# An antibody Fv against an L7Ae-family ribosomal protein

The target is a ribosomal protein of the L7Ae family from Bacillota, or possibly one domain of it.

Target sequence: MLQSLKEANKVVGTKQVKRAIMHDEAKQLLIAKDAEPRIVHELVALCDERLIEVVYMDTMKELGKACGIEVSAASAAILK

Starting Fv, numbered sequentially along each chain: VH: QVQLQESGPGLVKPSQTLSLTCSFSGFSLSTTHVAVGWIRQPSGKGLEWLAYIFQADVTFYNPSLKSRLTISKDTSKNQVSLKITSVTAADTAVYFCARRYRIRFDYWGQGTLVTVSS VL: DIQMTQSTSSLSASVGDRVTITCRASQRISNRLAWYQQKPGKAVKLLIYYASNLQSGVPSRFSGSGSGTDYTLTISSLQQEDFATYFCQQILKMIATFGQGTKLEIK

Backbone model:
Amino acid sequence: MLQSLKEANKVVGTKQVKRAIMHDEAKQLLIAKDAEPRIVHELVALCDERLIEVVYMDTMKELGKACGIEVSAASAAILK
Amino acid sequence: QVQLQESGPGLVKPSQTLSLTCSFSGFSLSTTHVAVGWIRQPSGKGLEWLAYIFQADVTFYNPSLKSRLTISKDTSKNQVSLKITSVTAADTAVYFCARRYRIRFDYWGQGTLVTVSS
Amino acid sequence: DIQMTQSTSSLSASVGDRVTITCRASQRISNRLAWYQQKPGKAVKLLIYYASNLQSGVPSRFSGSGSGTDYTLTISSLQQEDFATYFCQQILKMIATFGQGTKLEIK
Repeated sequence: MLQSLKEANKVVGTKQVKRAIMHDEAKQLLIAKDAEPRIVHELVALCDERLIEVVYMDTMKELGKACGIEVSAASAAILK
Repeated sequence: QVQLQESGPGLVKPSQTLSLTCSFSGFSLSTTHVAVGWIRQPSGKGLEWLAYIFQADVTFYNPSLKSRLTISKDTSKNQVSLKITSVTAADTAVYFCARRYRIRFDYWGQGTLVTVSS
Repeated sequence: DIQMTQSTSSLSASVGDRVTITCRASQRISNRLAWYQQKPGKAVKLLIYYASNLQSGVPSRFSGSGSGTDYTLTISSLQQEDFATYFCQQILKMIATFGQGTKLEIK
């Protein structure tokens, strides 16, 4: 999973992720457990409504690294 | 096999806090799209959803009751707890816990009766 | 706030009958509807989800249909064990609401 995430067609960052979900472009959400609770709650609710798979990562640092960036990320979305 | 079982106090006095525990087996809250929720049924009445909790402590509450409800989990014990503050006779009901998978409650406990009476 | 209405509170039928139970949502719910069976002294049982999908282990005489605001549960040939109360349920925007229930009495 982690190696395939670096290669995946994706967006990173909460603004881009939310846009992708709202436009029916996302097939999977990745969300960091230590992200701001308001962000987690909002994105999980949007994904549940649209039946988008949610995968939880332990930390924003781990998620950022898994996406192939050297900064933390609260969320990422795998695109259709 | 998936099982859920409720435990509660049976009798609670008005204005007190009602505490309920759901013990479950056969699944984990670390599974995506899985939550444990609470639904209640007053005698002779319909079902009312109260709350559910996903992994990472992501919680959702019935908006009409949100100010009085707290749902929490203890992952190491496979337990989910619900607290209802400032109870009245209107809170007398059978309380169910159930597994929520996506949009459905696919496994339910047998229910536990809680009576609010002086 | 979505209200789910089951206009029939009680229904009597004989073994072998075709029975239809209806449920109406106060607004469109995109087929995000489930049906449940409740018998005294037993755990509530999921029958149908996404309006028409049969839950594993549920007899094929049960079926669901409908769209928009109007949904139905059908029992094609009623059996003795089908005496129960039936509830519809929706979840839209993370808020679950249930119909009032329809009690099916077998004569």

Every structure here is a prediction, and every judgment about binding is drawn from those predictions rather than from measurement.

## The target helix and the loops that face it

The first candidate carries VH F60D, replacing a phenylalanine that rests against H41 and A45 on a target helix. By the model, it is less likely to bind, and the starting design remains the incumbent, the best so far. The aspartate forms a salt bridge with target R38 and a hydrogen bond with H41, but the pose shifts and VH Q55 and A56 leave target Y56. The new polar contacts apparently do not repay the loss of the ring and the rearrangement.

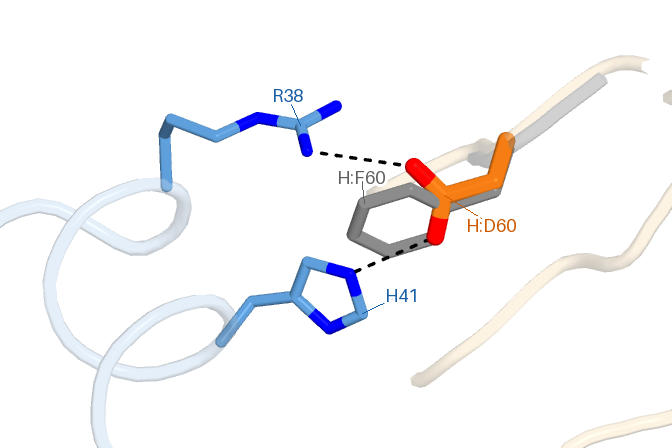
VH F60D near target R38 and H41, with the old binder laid onto the new pose; in close-ups the old side chain is gray, the new one orange and target residues blue. These views use one predicted model apiece and draw its polar contacts as dashes; only those that persist from model to model count as bonds in the text.

The next candidate combines VH A56Y with VL R32N/M94W. VH A56 lies against target Y56, VL R32 hydrogen-bonds to the backbone of target E49, and VL M94 touches target A45 and D48. Binding is far less likely by the model, and the edits are dropped. No reliable pose emerges. Two bulky aromatics may crowd the interface, but no single edit can be blamed.

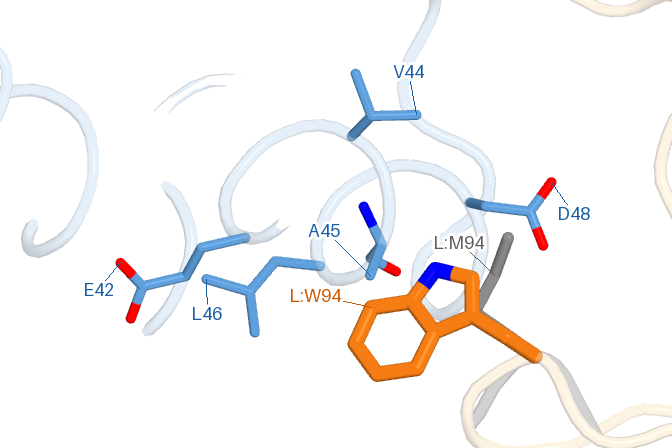
VL M94W near target E42, V44, A45, L46 and D48, with the variant laid onto the earlier design's pose.

VH I103N and VL L92T replace hydrophobic residues that only graze target L51 and E49, respectively. The model rates this candidate more likely to bind, and it becomes the incumbent. VH N103 has no consistent partner, and VL T92 still just brushes E49. Elsewhere, VH H33 moves from target E53 to L51, VH A56 reaches target K33, and VH V58 meets target Y56. Polar side chains may suit these lightly engaged positions better, though the two contributions cannot be separated.

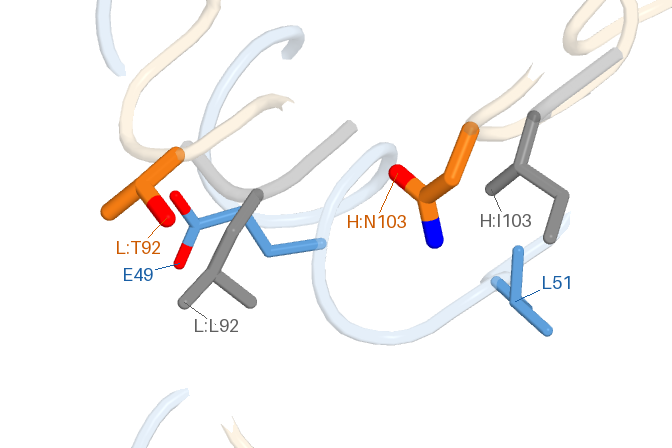
VL L92T and VH I103N with target E49 and L51.

## Around target D48 and E49

VH F54H/R100Y and VL M94R all alter neighbors of target D48. VH F54 skims it, VH R100 forms a salt bridge with it, and VL M94 lies against both it and target A45. This candidate is much less likely to bind, according to the model, so the incumbent stands. The Fv cannot be placed with confidence. Tyrosine cannot supply the positive charge that paired with D48, a plausible cost, although the other edits may also matter.

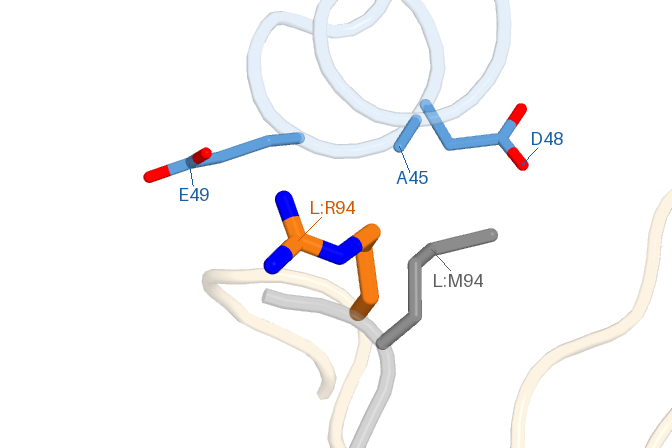
VL M94R with target A45, D48 and E49.

VL T92E puts an acid where threonine lightly touches target E49. By the model, binding becomes more likely, and the edit is carried forward. The glutamate sits close to E49, where like charges should repel, so the local contact does not explain the gain. The benefit may be indirect, arising at target D48: VH H33 now hydrogen-bonds to it, VH F54 settles against it, and VH N103 bonds to its backbone.

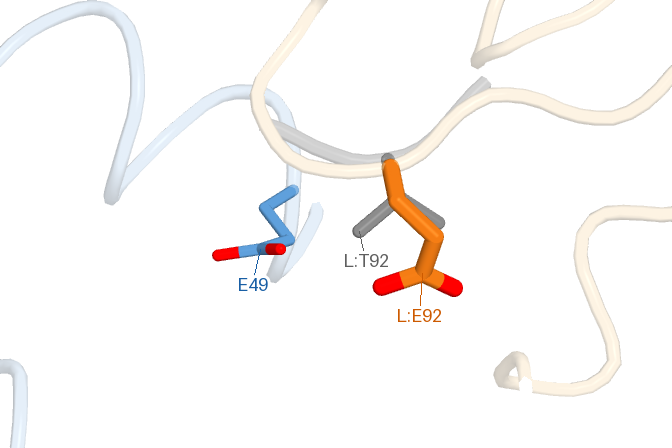
VL T92E beside target E49.

VL R32Y replaces an arginine that, in this incumbent, lies along target E49 and forms a salt bridge with it. The model finds the candidate about as likely to bind, and arginine is retained. Tyrosine also leans on E49 and hydrogen-bonds to its backbone, while VL Y50 loses target L51. The salt bridge seems dispensable when another side chain provides packing and a hydrogen bond.

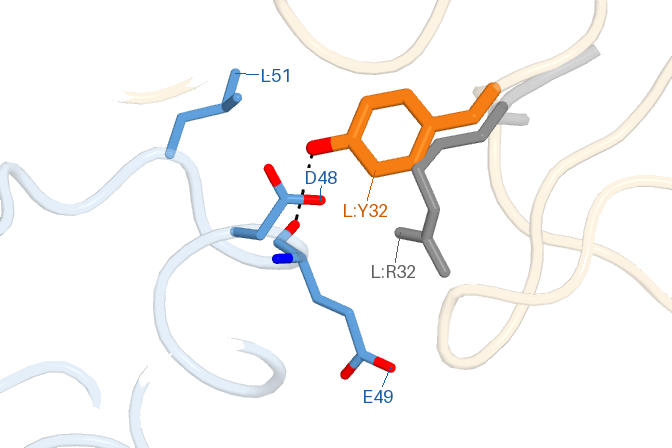
VL R32Y with target D48, E49 and L51.

## The flanks of the site, from target H41 to Y56

VH F60Y/R102Y introduces tyrosines where F60 covers target H41 and A45 and where R102 rests on target L51. The pair leaves the Fv far less likely to bind, by the model, and is set aside. Both tyrosines preserve the packing, and VH Y60 adds hydrogen bonds to the backbone of target H41 and A45. However, VH H33 loses its bond to target D48 and its contact with I52, and VH F54 comes away from D48. Those losses may outweigh the local gains.

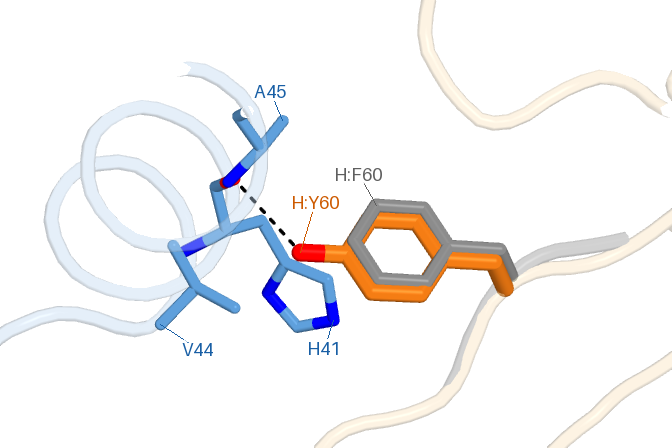
VH F60Y with target H41, V44 and A45.

VL S30K changes a serine that has no consistent contact with the target. The model judges this candidate less likely to bind than the incumbent, and serine stays. Lysine finds no partner either, yet VH H33 and F54 lose the same contacts with target D48 and I52 as in the previous candidate. How the edit produces this distant effect is unclear.

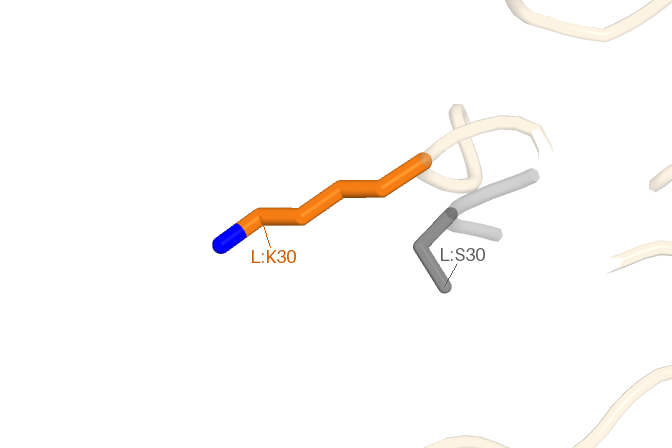
VL S30K, with no target residue close enough to be drawn.

Another candidate joins VH T32R/Q55Y to VL R32A. VH T32 touches target E53 and V54 and hydrogen-bonds to the V54 backbone, VH Q55 lies against target Y56, and VL R32 pairs with target E49. By the model, it is far less likely to bind, and the incumbent holds. The Fv adopts a different pose, with VH R32 against target V40, H41 and Y56 and VH Y55 at target H41. VL A32 still touches E49 but cannot form a salt bridge. The larger VH side chains may not fit the earlier arrangement along the target strand.

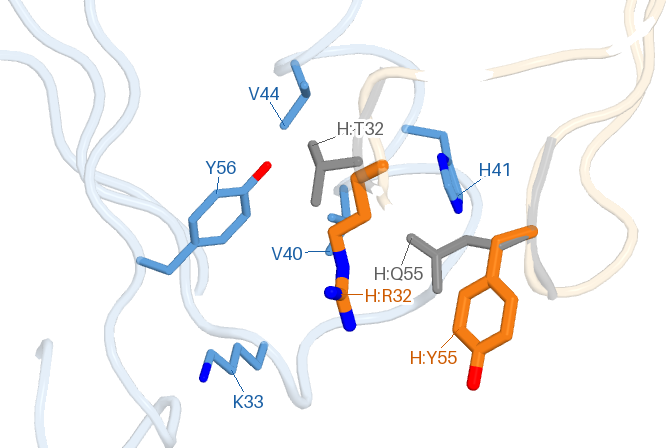
VH T32R/Q55Y near target K33, V40, H41, V44 and Y56, with the old binder laid onto the new pose.

## CDR-H2, CDR-H3 and their VL neighbors

VH F54N/R100K changes both the ring that rests on target D48 and the arginine that pairs with it. The modelled likelihood of binding is essentially unchanged, so the incumbent is kept. Lysine preserves the salt bridge, and asparagine hydrogen-bonds to target Y56. The pose shifts: VH A56 gains a backbone hydrogen bond to target K33 and VH V58 meets the same residue, while VH T32 loses its bond to target V54 and VH Q55 leaves Y56. Gains and losses appear to balance.

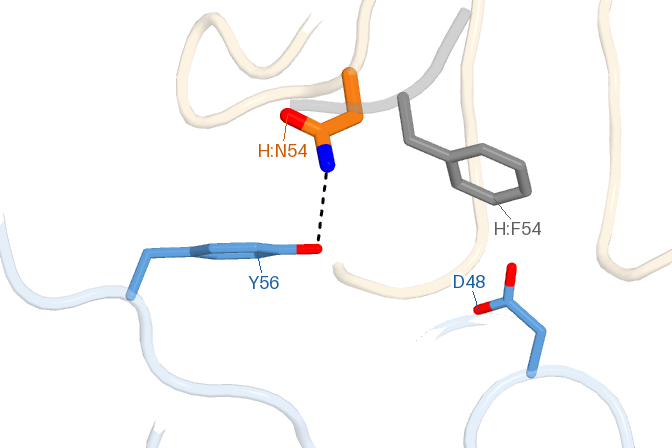
VH F54N with target D48 and Y56.

VH T59E alters a residue whose backbone hydrogen-bonds to target H41. The model makes this candidate much less likely to bind, and it is discarded. The backbone bond survives, but VH T32 and H33 lose packing against target V54 and I52, and VH N103 loses its bond to the target D48 backbone. Replacing a branched side chain with a long, charged one may disturb how the loop sits, though the local contact gives no explanation.

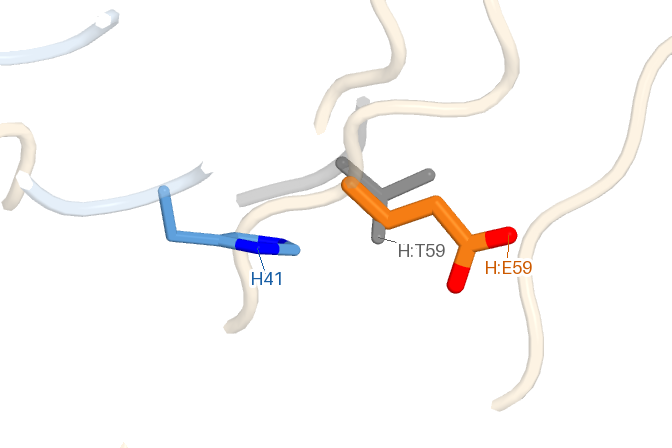
VH T59E beside target H41.

VH F60Y/R102Y returns, now with VL Y50V. VH F60 contacts target H41 and A45, while VH R102 and VL Y50 both lie against target L51. Binding is far less likely, by the model, and none of the edits is kept. The new tyrosines make the same contacts as before, and VH H33 and F54 again lose interactions with target D48. The shorter valine has no lasting contact and evidently does not rescue the pair.

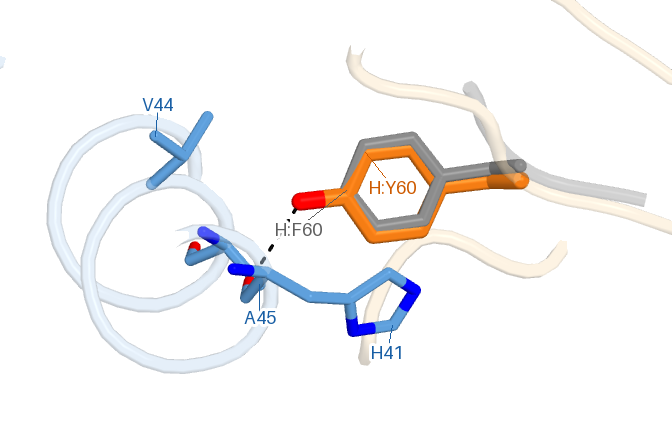
VH F60Y in the candidate that includes VL Y50V, with target H41, V44 and A45.

VH R100K is next paired with VL S30K, changing the salt-bridge partner of target D48 and a serine with no regular target contact. The model puts this candidate far below the incumbent in likelihood of binding, so it is dropped. VH K100 keeps the salt bridge and VL K30 remains unengaged, but contacts elsewhere with target V54, L51 and the D48 backbone disappear. Since VL S30K alone costs less, the lysine at VH 100 probably adds a penalty in this setting, where VH F54 is still present.

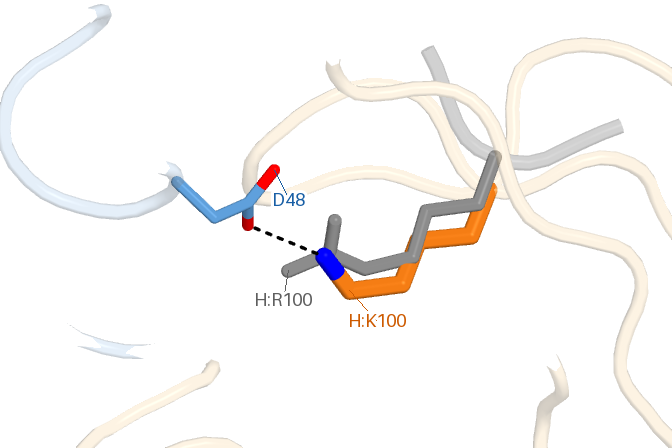
VH R100K beside target D48.

VH F54L/R100T with VL E92D edits the ring and the arginine at target D48, along with the glutamate near target E49. This combination is much less likely to bind, by the model, and the incumbent remains. Leucine only brushes target V44 and D48, threonine makes no stable contact, and aspartate keeps a negative charge beside E49. Loss of the D48 salt bridge is a likely contributor, although it is not tested alone.

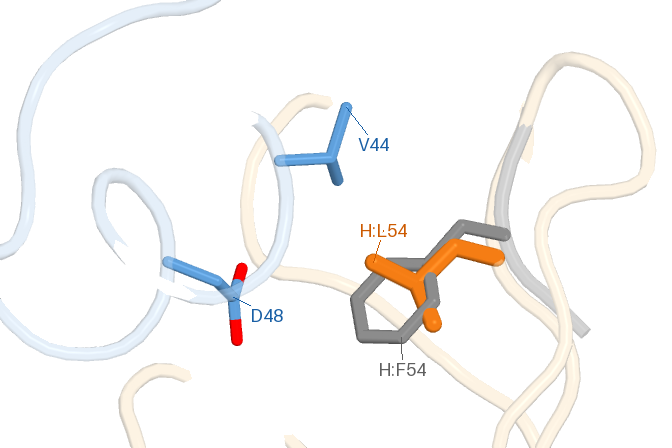
VH F54L with target V44 and D48.

## The strand at target Y56 and the loop at L51

VH Q55N removes one methylene from a side chain that rests on target Y56. By the model, the Fv becomes far less likely to bind, and glutamine is retained. Asparagine still touches Y56, but VH V58 no longer does, and VH T32 loses its packing against target V54. Even a conservative edit can apparently loosen its neighbors' fit along the strand.

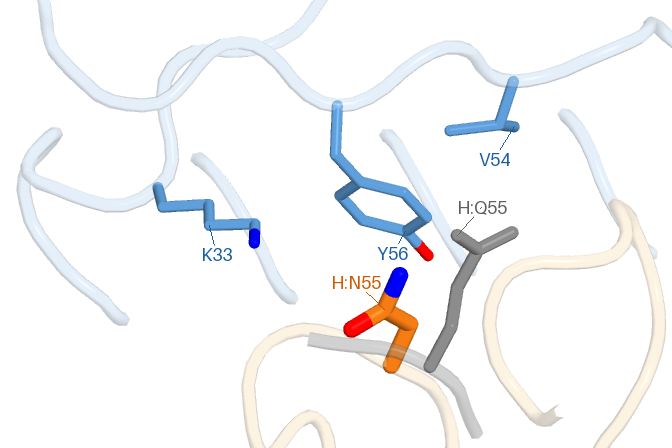
VH Q55N with target K33, V54 and Y56.

VH F54N/R100K is now combined with VL E92T. The old VH residues both engage target D48, and the VL glutamate sits near the like charge of target E49. The model finds this candidate more likely to bind, and it takes over as incumbent. VH N54 hydrogen-bonds to target Y56, VH K100 pairs with D48, and the shifted pose again favors contacts from VH A56 and V58 to target K33. VL T92 has no persistent partner.

Because the VH pair alone is neutral, the return to threonine appears to make the difference, perhaps by relieving repulsion. Yet glutamate is preferred over threonine when VH F54 and R100 are present, so the better residue at VL 92 seems to depend on the pose.

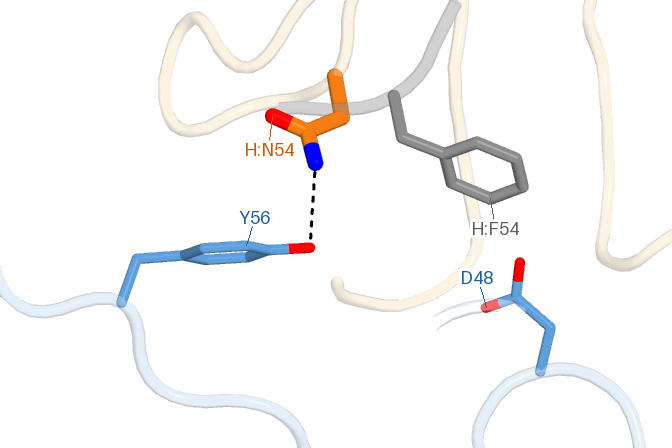
VH F54N in the candidate that includes VL E92T, with target D48 and Y56.

VH Y101F/R102L strips polar groups from CDR-H3. Y101 only grazes target L51, whereas R102 now lies against target D48 and L51 and hydrogen-bonds to the backbone of D48 and E49. The candidate is far less likely to bind, by the model, and is not adopted. No dependable pose is found. Leucine cannot donate arginine's hydrogen bonds to the end of the helix, which is a plausible cause, although the lost tyrosine hydroxyl may contribute.

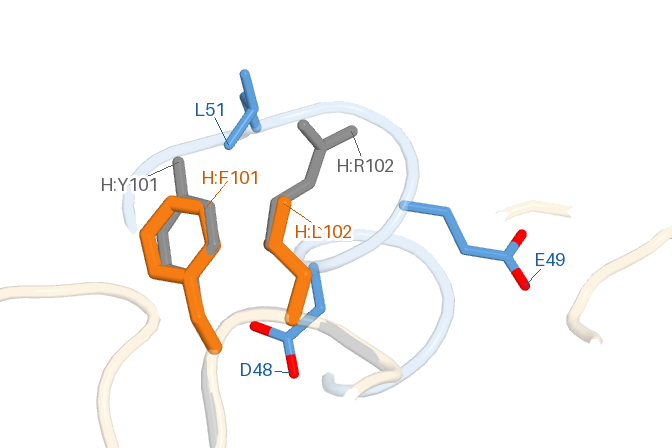
VH Y101F/R102L near target D48, E49 and L51, with the variant laid onto the earlier design's pose.

VH N54F restores the original ring in place of the asparagine that bonds to target Y56. According to the model, binding is much less likely, and asparagine stays. The ring returns to target D48 and the pose shifts, recovering contacts with target V44 and A45. In exchange, VH A56 loses its bond to target K33, VH V58 leaves that residue, and VH R102 loses its bond to the D48 backbone. This single edit shows that VH N54 matters alongside VH K100 and VL T92, probably by supporting the pose that engages K33.

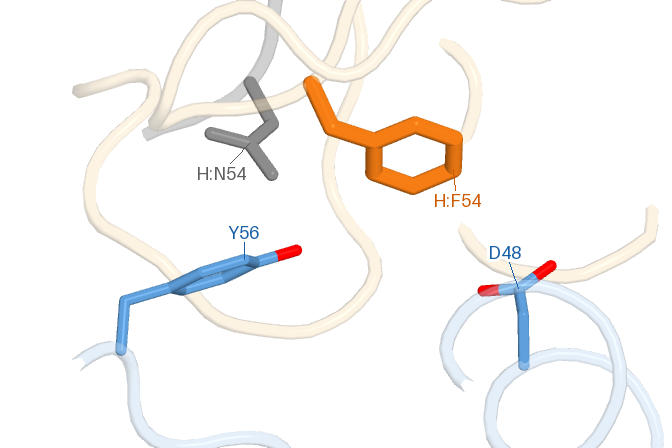
VH N54F with target D48 and Y56.

## The interface as a whole

The best design overall carries VH F54N/R100K/I103N and VL L92T. By the model, it is far more likely to bind than the starting Fv, and its interface is predicted with confidence.

Final sequence: VH: QVQLQESGPGLVKPSQTLSLTCSFSGFSLSTTHVAVGWIRQPSGKGLEWLAYINQADVTFYNPSLKSRLTISKDTSKNQVSLKITSVTAADTAVYFCARKYRNRFDYWGQGTLVTVSS VL: DIQMTQSTSSLSASVGDRVTITCRASQRISNRLAWYQQKPGKAVKLLIYYASNLQSGVPSRFSGSGSGTDYTLTISSLQQEDFATYFCQQITKMIATFGQGTKLEIK

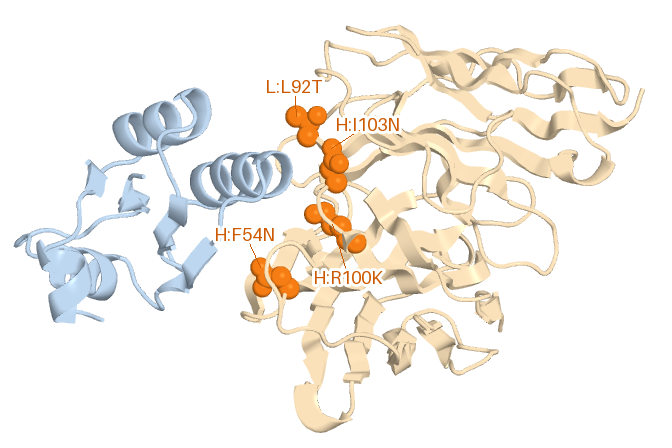
The whole final complex, with the target pale blue, the binder pale orange and the side chains that differ from the start as orange spheres.

The predictions favor a binder organized around target D48. VH 100 supplies a positive charge, VH H33 adds a hydrogen bond, and VH R102 bonds to the backbone of target D48 and E49 while covering L51. Lysine at VH 100 fares well only in candidates that also have asparagine at VH 54, whose small amide reaches target Y56. Compact side chains at VH T32, A56 and V58 complete the fit against target E53, V54, Y56 and K33.

Along the helix, the favored design keeps phenylalanine at VH 60 against target H41, VL K93 against target H41 and E42, and a flexible, hydrophobic methionine at VL 94 against target H41, V44 and A45. VL 32 suits a side chain that both lies along target E49 and makes a polar contact with it, as arginine or tyrosine does. In the final pose, neutral threonine is preferred to glutamate at VL 92.

As single edits, the predictions disfavor aspartate at VH 60, glutamate at VH 59, a shorter amide at VH 55 and lysine at VL 30. They also disfavor every tested combination that removes the positive charge at VH 100 or 102, or puts tryptophan or arginine at VL 94. A new hydrogen bond or salt bridge is not enough to raise predicted binding, so each edit is best judged by its effect on the whole interface and retested when the pose changes.